# Mutating a nanobody against bacterial dihydrofolate reductase

The starting design was a 115-residue nanobody directed at bacterial dihydrofolate reductase. All structures and binding outcomes here are predictions computed from modelled interfaces, not measurements.

Target sequence: MPFAPASQTVTIIAALSENRVIGRGGGLPWHLPADLKRFKKLTLGHPVIMGRRTFDSIKRPLPDRTNIVVTRDASFTAEGVVVAHGLDEALAQAGDGLVFVAGGAEIYGLALSRADRLELTVVHARVDGDVRFPAFDPRDWQCTADERHEVDERHAYAFSFRTYARCAVGATA

Starting nanobody: QLQLVESGGGLVQAGGSMRLSCAASRNIDSFWMGWHRQAPGKQRELVAKINKGNTIYADSVKGRFTISRDNTKNTVYLQMNSLKVEDTAVYYCAADEIMFGNEYWGQGTQVTVSS

Structure prediction before any mutation:
Amino acid sequence: MPFAPASQTVTIIAALSENRVIGRGGGLPWHLPADLKRFKKLTLGHPVIMGRRTFDSIKRPLPDRTNIVVTRDASFTAEGVVVAHGLDEALAQAGDGLVFVAGGAEIYGLALSRADRLELTVVHARVDGDVRFPAFDPRDWQCTADERHEVDERHAYAFSFRTYARCAVGATA
Amino acid sequence: QLQLVESGGGLVQAGGSMRLSCAASRNIDSFWMGWHRQAPGKQRELVAKINKGNTIYADSVKGRFTISRDNTKNTVYLQMNSLKVEDTAVYYCAADEIMFGNEYWGQGTQVTVSS
């Protein structure tokens, strides 16, 4: 067996509007059932890193996934949860393989420089909100998949599932 | 598991009002709660949804229907005003669990609007 690479793939998964809103009043400014199902499909069987506020909002750990909660509160514990006190510790606890970062905004900001991939749901609207996804330089990212969904009987907004890979930092001839 | 119990349906004359209720078996903060409806021969369609202070309405009901919630009772309400014959349908309470991807449905309640 050759060297098993230190093969952690850090993926940020998020839904955001065209003006980068990810939240309003502690909730979501859109209802996208397809995105809820996609979140489960992509993350099932993989570690999910989230901030304390995001964990508190979902009320219980996500089943069939290692839930890693980042918090500065040294006394925080929860059944079924791995507690980390920073992103580096969270990534170490996640181990090799595909690891998802599921927010909120502070955790996205910390993770953006570490992420290998972005799984973004882009809601094709500008909406009011009080929480935003961090700005990122599109020149650092290559869109490798783009799947558009139109307004339908269950979705009041059009949206796209977009996958980005970080552009390789490599030697050239 | 989430259990949803609708109440308030029945017969009403066009131009009238009716209020539907949906009681959930546990806290509703982590859900998009609301209603879909299905008229005979038609697809089930979104009517209204609420999560925290965020609301979504189908265009056909905007200005006539209002969704609201009472988090202390784990209950969501649909106030239906200025009812039209085309509002006749089975109304289903529905909940979509944020991040979990689970979808829950009530048994449905008939709303019949007579001319």

Numbering runs sequentially along each chain, not by an antibody scheme. The binder's CDR3 loop laid Met99 and Phe100 on a hydrophobic patch around target Ile58 and Leu62. Its acidic residues formed salt bridges: Asp96 with target Arg154, Glu97 with target Arg60, and Glu103 with target Lys37 and Arg154. CDR2, together with Trp32 of CDR1, met the target loop running from Arg24 to His31.

Each step mutated the reference, meaning the best design so far, and was compared with it.

## 1. W32I/F100Y/E103W

Assuming the binder acquired W32I/F100Y/E103W, the complex was predicted to be far less stable. No reliable pose emerged. The mutations removed a ring from the target loop, brought a hydroxyl to the hydrophobic patch and deleted a salt-bridging charge, any of which could have been costly.

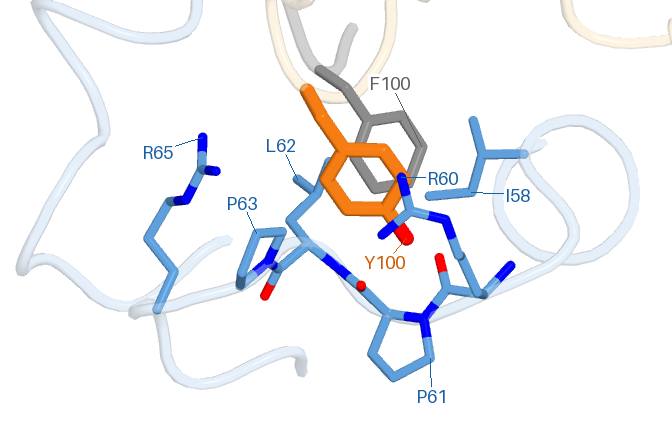
F100Y overlaid on the earlier pose near target Ile58 and Arg60 to Pro63, with the old side chain gray, the new one orange and target residues blue. Here and below, any dashes link polar atoms that lie close in one sampled model; a bond that most other predictions lack is treated as absent in the text.

## 2. R26G/G101Y

R26G/G101Y was expected to weaken binding greatly. Gly26 removed a like charge near target Arg60, and Tyr101 lay against target Leu36, Lys37 and Lys40, where glycine had made little contact. Both looked helpful, but binder Asp96 lost its salt bridge and Met99 lost target Thr54, so the added ring may have displaced CDR3.

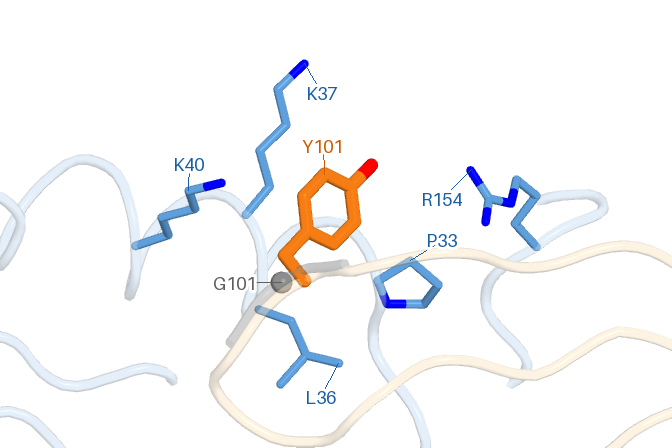
G101Y beside target Leu36, Lys37 and Lys40.

## 3. K52G/D96E

With K52G/D96E, the binder likely ranked far below the reference. Glu96 kept the aspartate's contacts, but Gly52 gave up a hydrogen bond to the backbone of target Gly26, and binder Glu103 parted from target Lys37. A looser CDR2 or the longer acid could have been responsible.

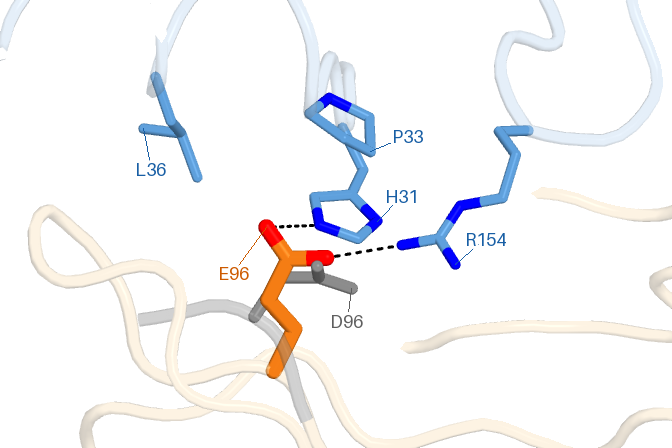
D96E beside target His31 and Arg154.

## 4. D96L/M99W/F100W

It seemed that D96L/M99W/F100W left predicted affinity much lower. The binder could not be placed with confidence. Leucine cannot reproduce the aspartate's polar bonds to target His31 and Arg154, and adjacent tryptophans may have overfilled the hydrophobic patch.

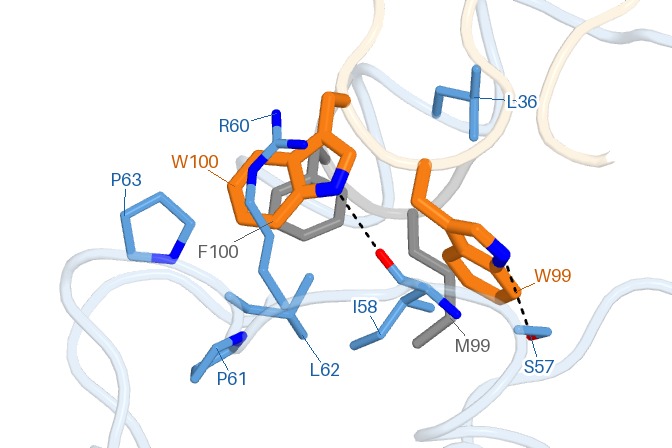
M99W and F100W near target Leu36, Ile58 and Leu62.

## 5. N54G/M99F/N102D

The computed verdict on N54G/M99F/N102D was sharply reduced binding. Gly54 lost the asparagine's hydrogen bonds to target Arg24 and Leu28, while Phe99 missed target Leu62, which the flexible methionine had reached. A new salt bridge from Asp102 to target Lys40 apparently could not compensate.

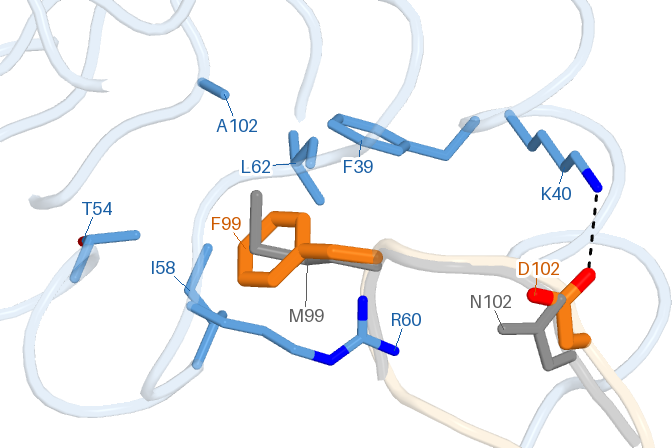
M99F and N102D among target Phe39, Lys40, Thr54, Ile58 and Leu62.

## 6. E103T

Assuming the binder took on E103T alone, the modelled complex was far less stable. Short, neutral threonine only grazed target Lys37 and Arg154, both formerly paired with the glutamate. This single mutation suggested that the end of CDR3 needed a negative charge.

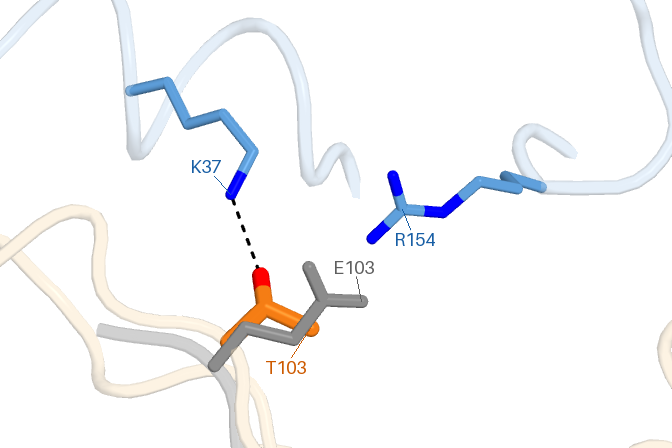
E103T facing target Lys37 and Arg154.

## 7. N54D/I98P

N54D/I98P was expected to weaken binding severely, and it yielded no dependable pose. Aspartate might seem suited to target Arg24, but its side chain cannot donate hydrogen bonds as asparagine's does. Proline replaced an isoleucine resting on target Leu28 and may also have bent CDR3.

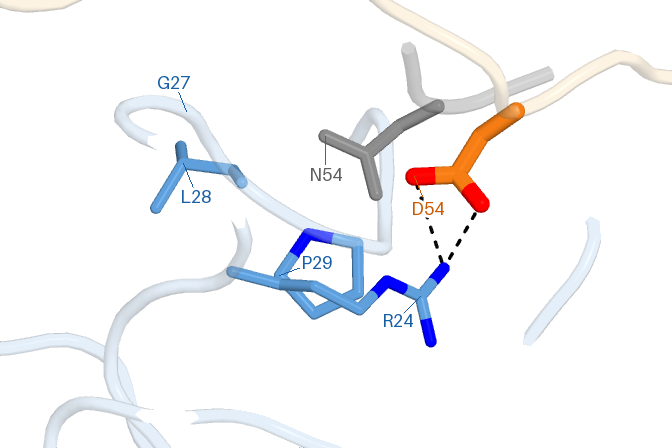
N54D near target Arg24, Leu28 and Pro29.

## 8. Y57F/F100I

With Y57F/F100I, the binder was predicted to rank above the reference, and it took over that role. Phe57 brushed target Ala156, whereas the tyrosine had made no steady contact. Ile100 kept target Arg60, Leu62 and Pro63 but lost Ile58 and Pro61.

Elsewhere, binder Ser30 and Glu45 gained packing on target Lys59 and Glu153, respectively, while the salt bridges from Asp96 to target Arg154 and from Glu103 to target Lys37 disappeared. These mixed changes did not clearly explain the gain.

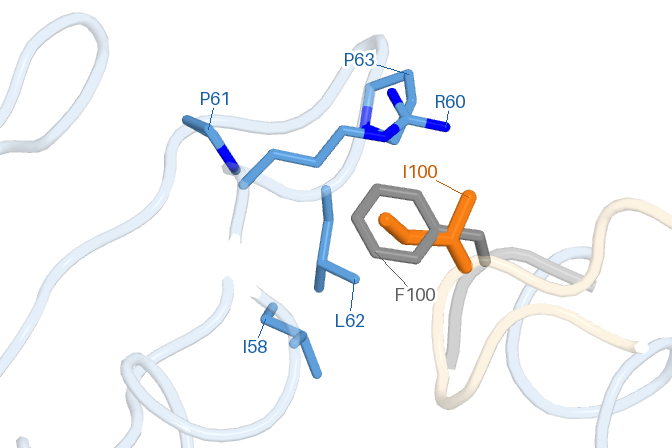
F100I beside target Ile58 and Arg60 to Pro63.

## 9. D96N/E103Y

D96N/E103Y appeared to leave computed affinity far lower, with no trustworthy pose. Asp96 had been hydrogen-bonded to target His31, and Glu103 paired with target Arg154. Neutralizing both probably weakened attraction to this basic region, consistent with step 6.

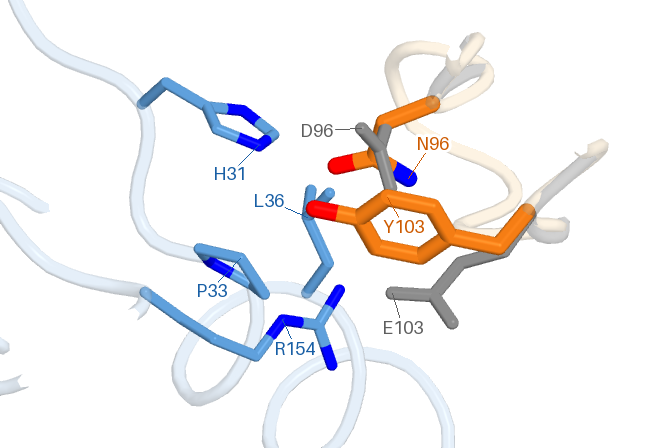
D96N and E103Y overlaid on the earlier pose near target His31 and Arg154.

## 10. I56V

The predicted verdict on I56V was improved binding, and the mutation was carried forward. Valine, one carbon smaller, kept this CDR2 position against target Trp30 but lost His31. It may have let the loop settle more comfortably, although no new contact accounted for the benefit.

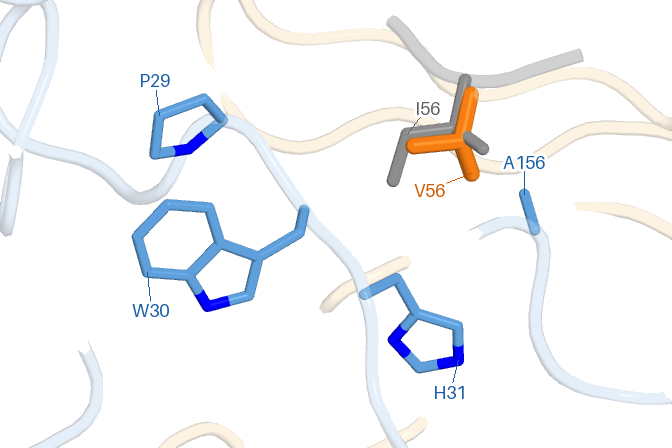
I56V beside target Trp30 and His31.

## 11. W32M/M33T/I100F

Assuming the binder acquired W32M/M33T/I100F, the complex was predicted to be more stable, making this the new reference. The restored Phe100 regained target Ile58 and Pro61. Met32 kept only target His31, releasing Leu28 and Trp30, and position 33 made no steady contact before or after.

Binder Asn51 and Ile98 now engaged target Leu28, perhaps using room left by the tryptophan, although Asn54 lost its hydrogen bond there. No single mutation could be given the credit.

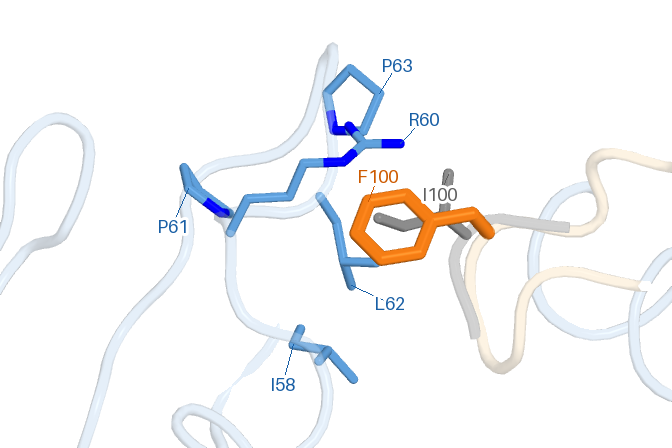
I100F against target Ile58 and Arg60 to Pro63.

## 12. N54R

N54R was expected to weaken binding greatly. Arginine reached target Gly27 and the backbone of Asp128, but it lost the hydrogen bond to the backbone of target Arg24 and put a positive charge beside that residue. Binder Lys49 also lost its hydrogen bond to target His31. Repulsion and lost bonds plausibly outweighed the added contact.

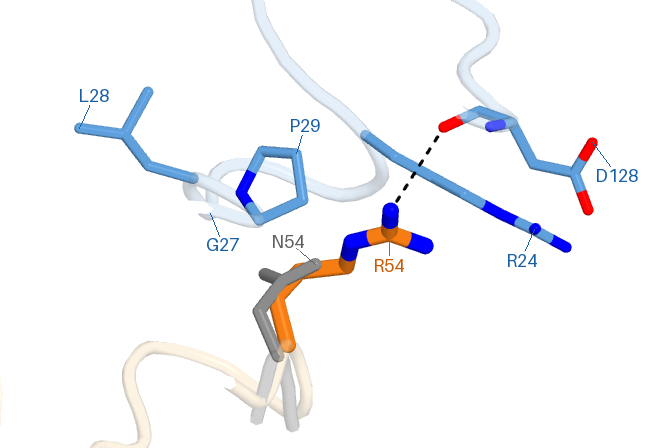
N54R among target Arg24, Gly27, Leu28, Pro29 and Asp128.

## 13. N51I/E97D/F100V

With N51I/E97D/F100V, the binder likely fell far below the reference, and its placement was uncertain. Isoleucine lacked the amide with which Asn51 could bond to target Leu28, aspartate had less reach toward target Arg60, and valine offered less hydrophobic surface. Their effects could not be separated.

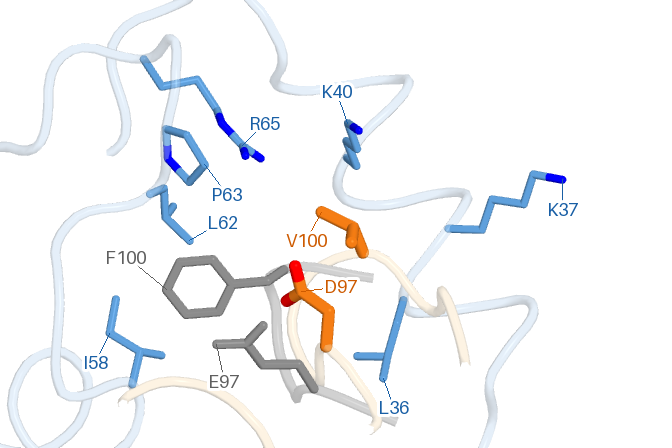
E97D and F100V near target Lys40, Ile58, Leu62 and Pro63.

## 14. K49R/N51P

It seemed that K49R/N51P left predicted affinity much lower. Lys49 and Asn51 had been hydrogen-bonded to target His31 and Leu28, respectively. A bulkier cation or a rigid proline might have spoiled that fit, but there was no convincing pose to check.

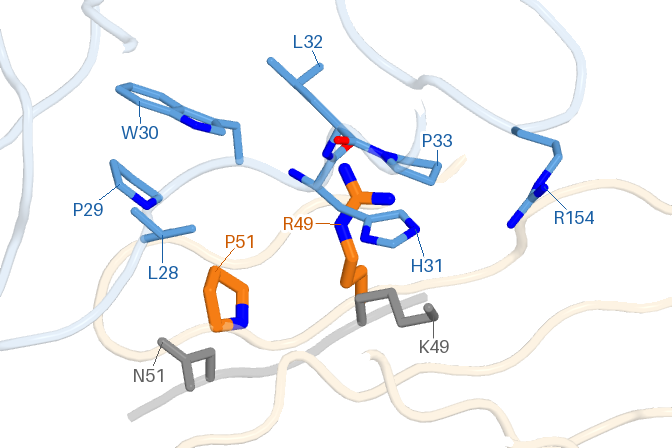
K49R and N51P overlaid on the earlier pose along target Leu28 to Pro33.

## 15. F100K

The computed verdict on F100K was greatly reduced binding, with no settled pose. Lysine probably suited this site poorly because it replaced a ring on nonpolar surface with a positive charge next to target Arg60.

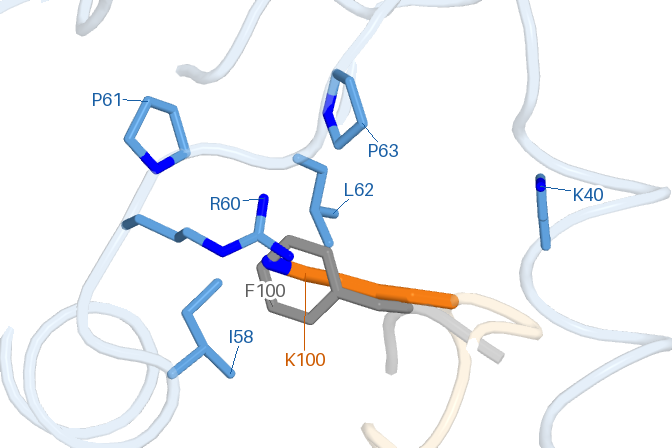
F100K overlaid on the earlier pose near target Ile58, Arg60 and Leu62.

## 16. F100P

Assuming the binder took on F100P, the modelled complex was far less stable. The pose shifted, and of the ring's target partners proline retained only Leu62. Its small size and constrained backbone probably kept it from covering the patch.

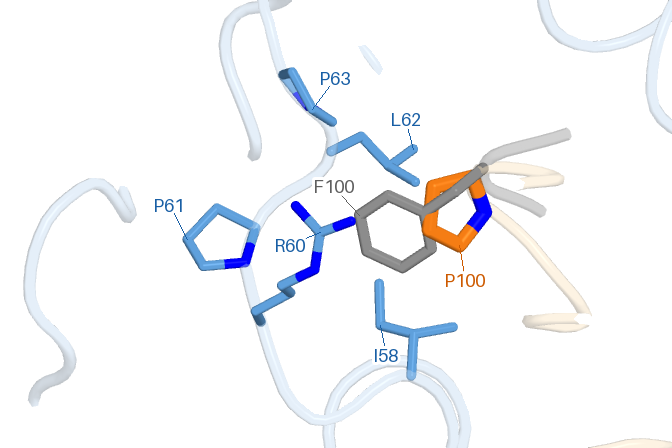
F100P beside target Ile58 and Arg60 to Pro63.

## What this target wants from a binder

The best design came from step 11 and carried W32M/M33T/I56V/Y57F, with position 100 back to phenylalanine. Its interface was modelled confidently, and it was predicted to bind far better than the start.

Final nanobody: QLQLVESGGGLVQAGGSMRLSCAASRNIDSFMTGWHRQAPGKQRELVAKINKGNTVFADSVKGRFTISRDNTKNTVYLQMNSLKVEDTAVYYCAADEIMFGNEYWGQGTQVTVSS

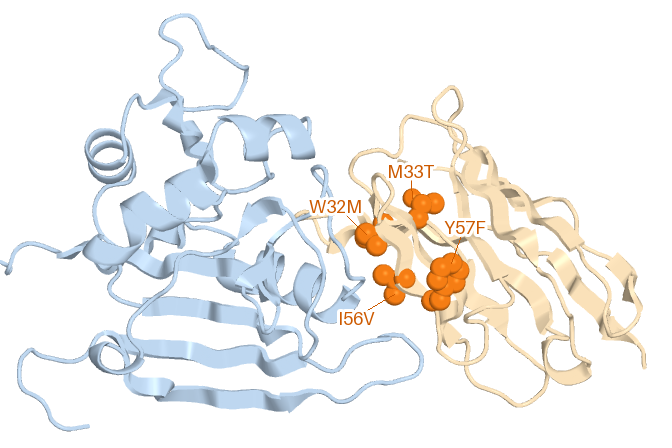
The final complex, with the target pale blue, the binder pale orange and the side chains that differ from the start as orange spheres.

The predictions favor hydrophobic side chains at binder positions 99 and 100, over target Phe39, Ile58, Leu62 and Pro63. Methionine at 99 was retained throughout. At 100, phenylalanine and isoleucine both appeared in improved designs, whereas lysine and proline each fared much worse.

They also favor acids around that core. The evidence was clearest for Glu103, facing target Arg154, since Asp96 and Glu97 were changed only alongside other residues. Along the target's Arg24 to His31 loop, the preferred design combined hydrogen bonding from Lys49, Asn51 and Asn54 with the smaller nonpolar side chains of Val56 and, less certainly, Met32.

The predictions argue against positive charge near target Arg24 or Arg60, against neutralizing Glu103 and, more tentatively, against proline or glycine in place of contacting loop residues.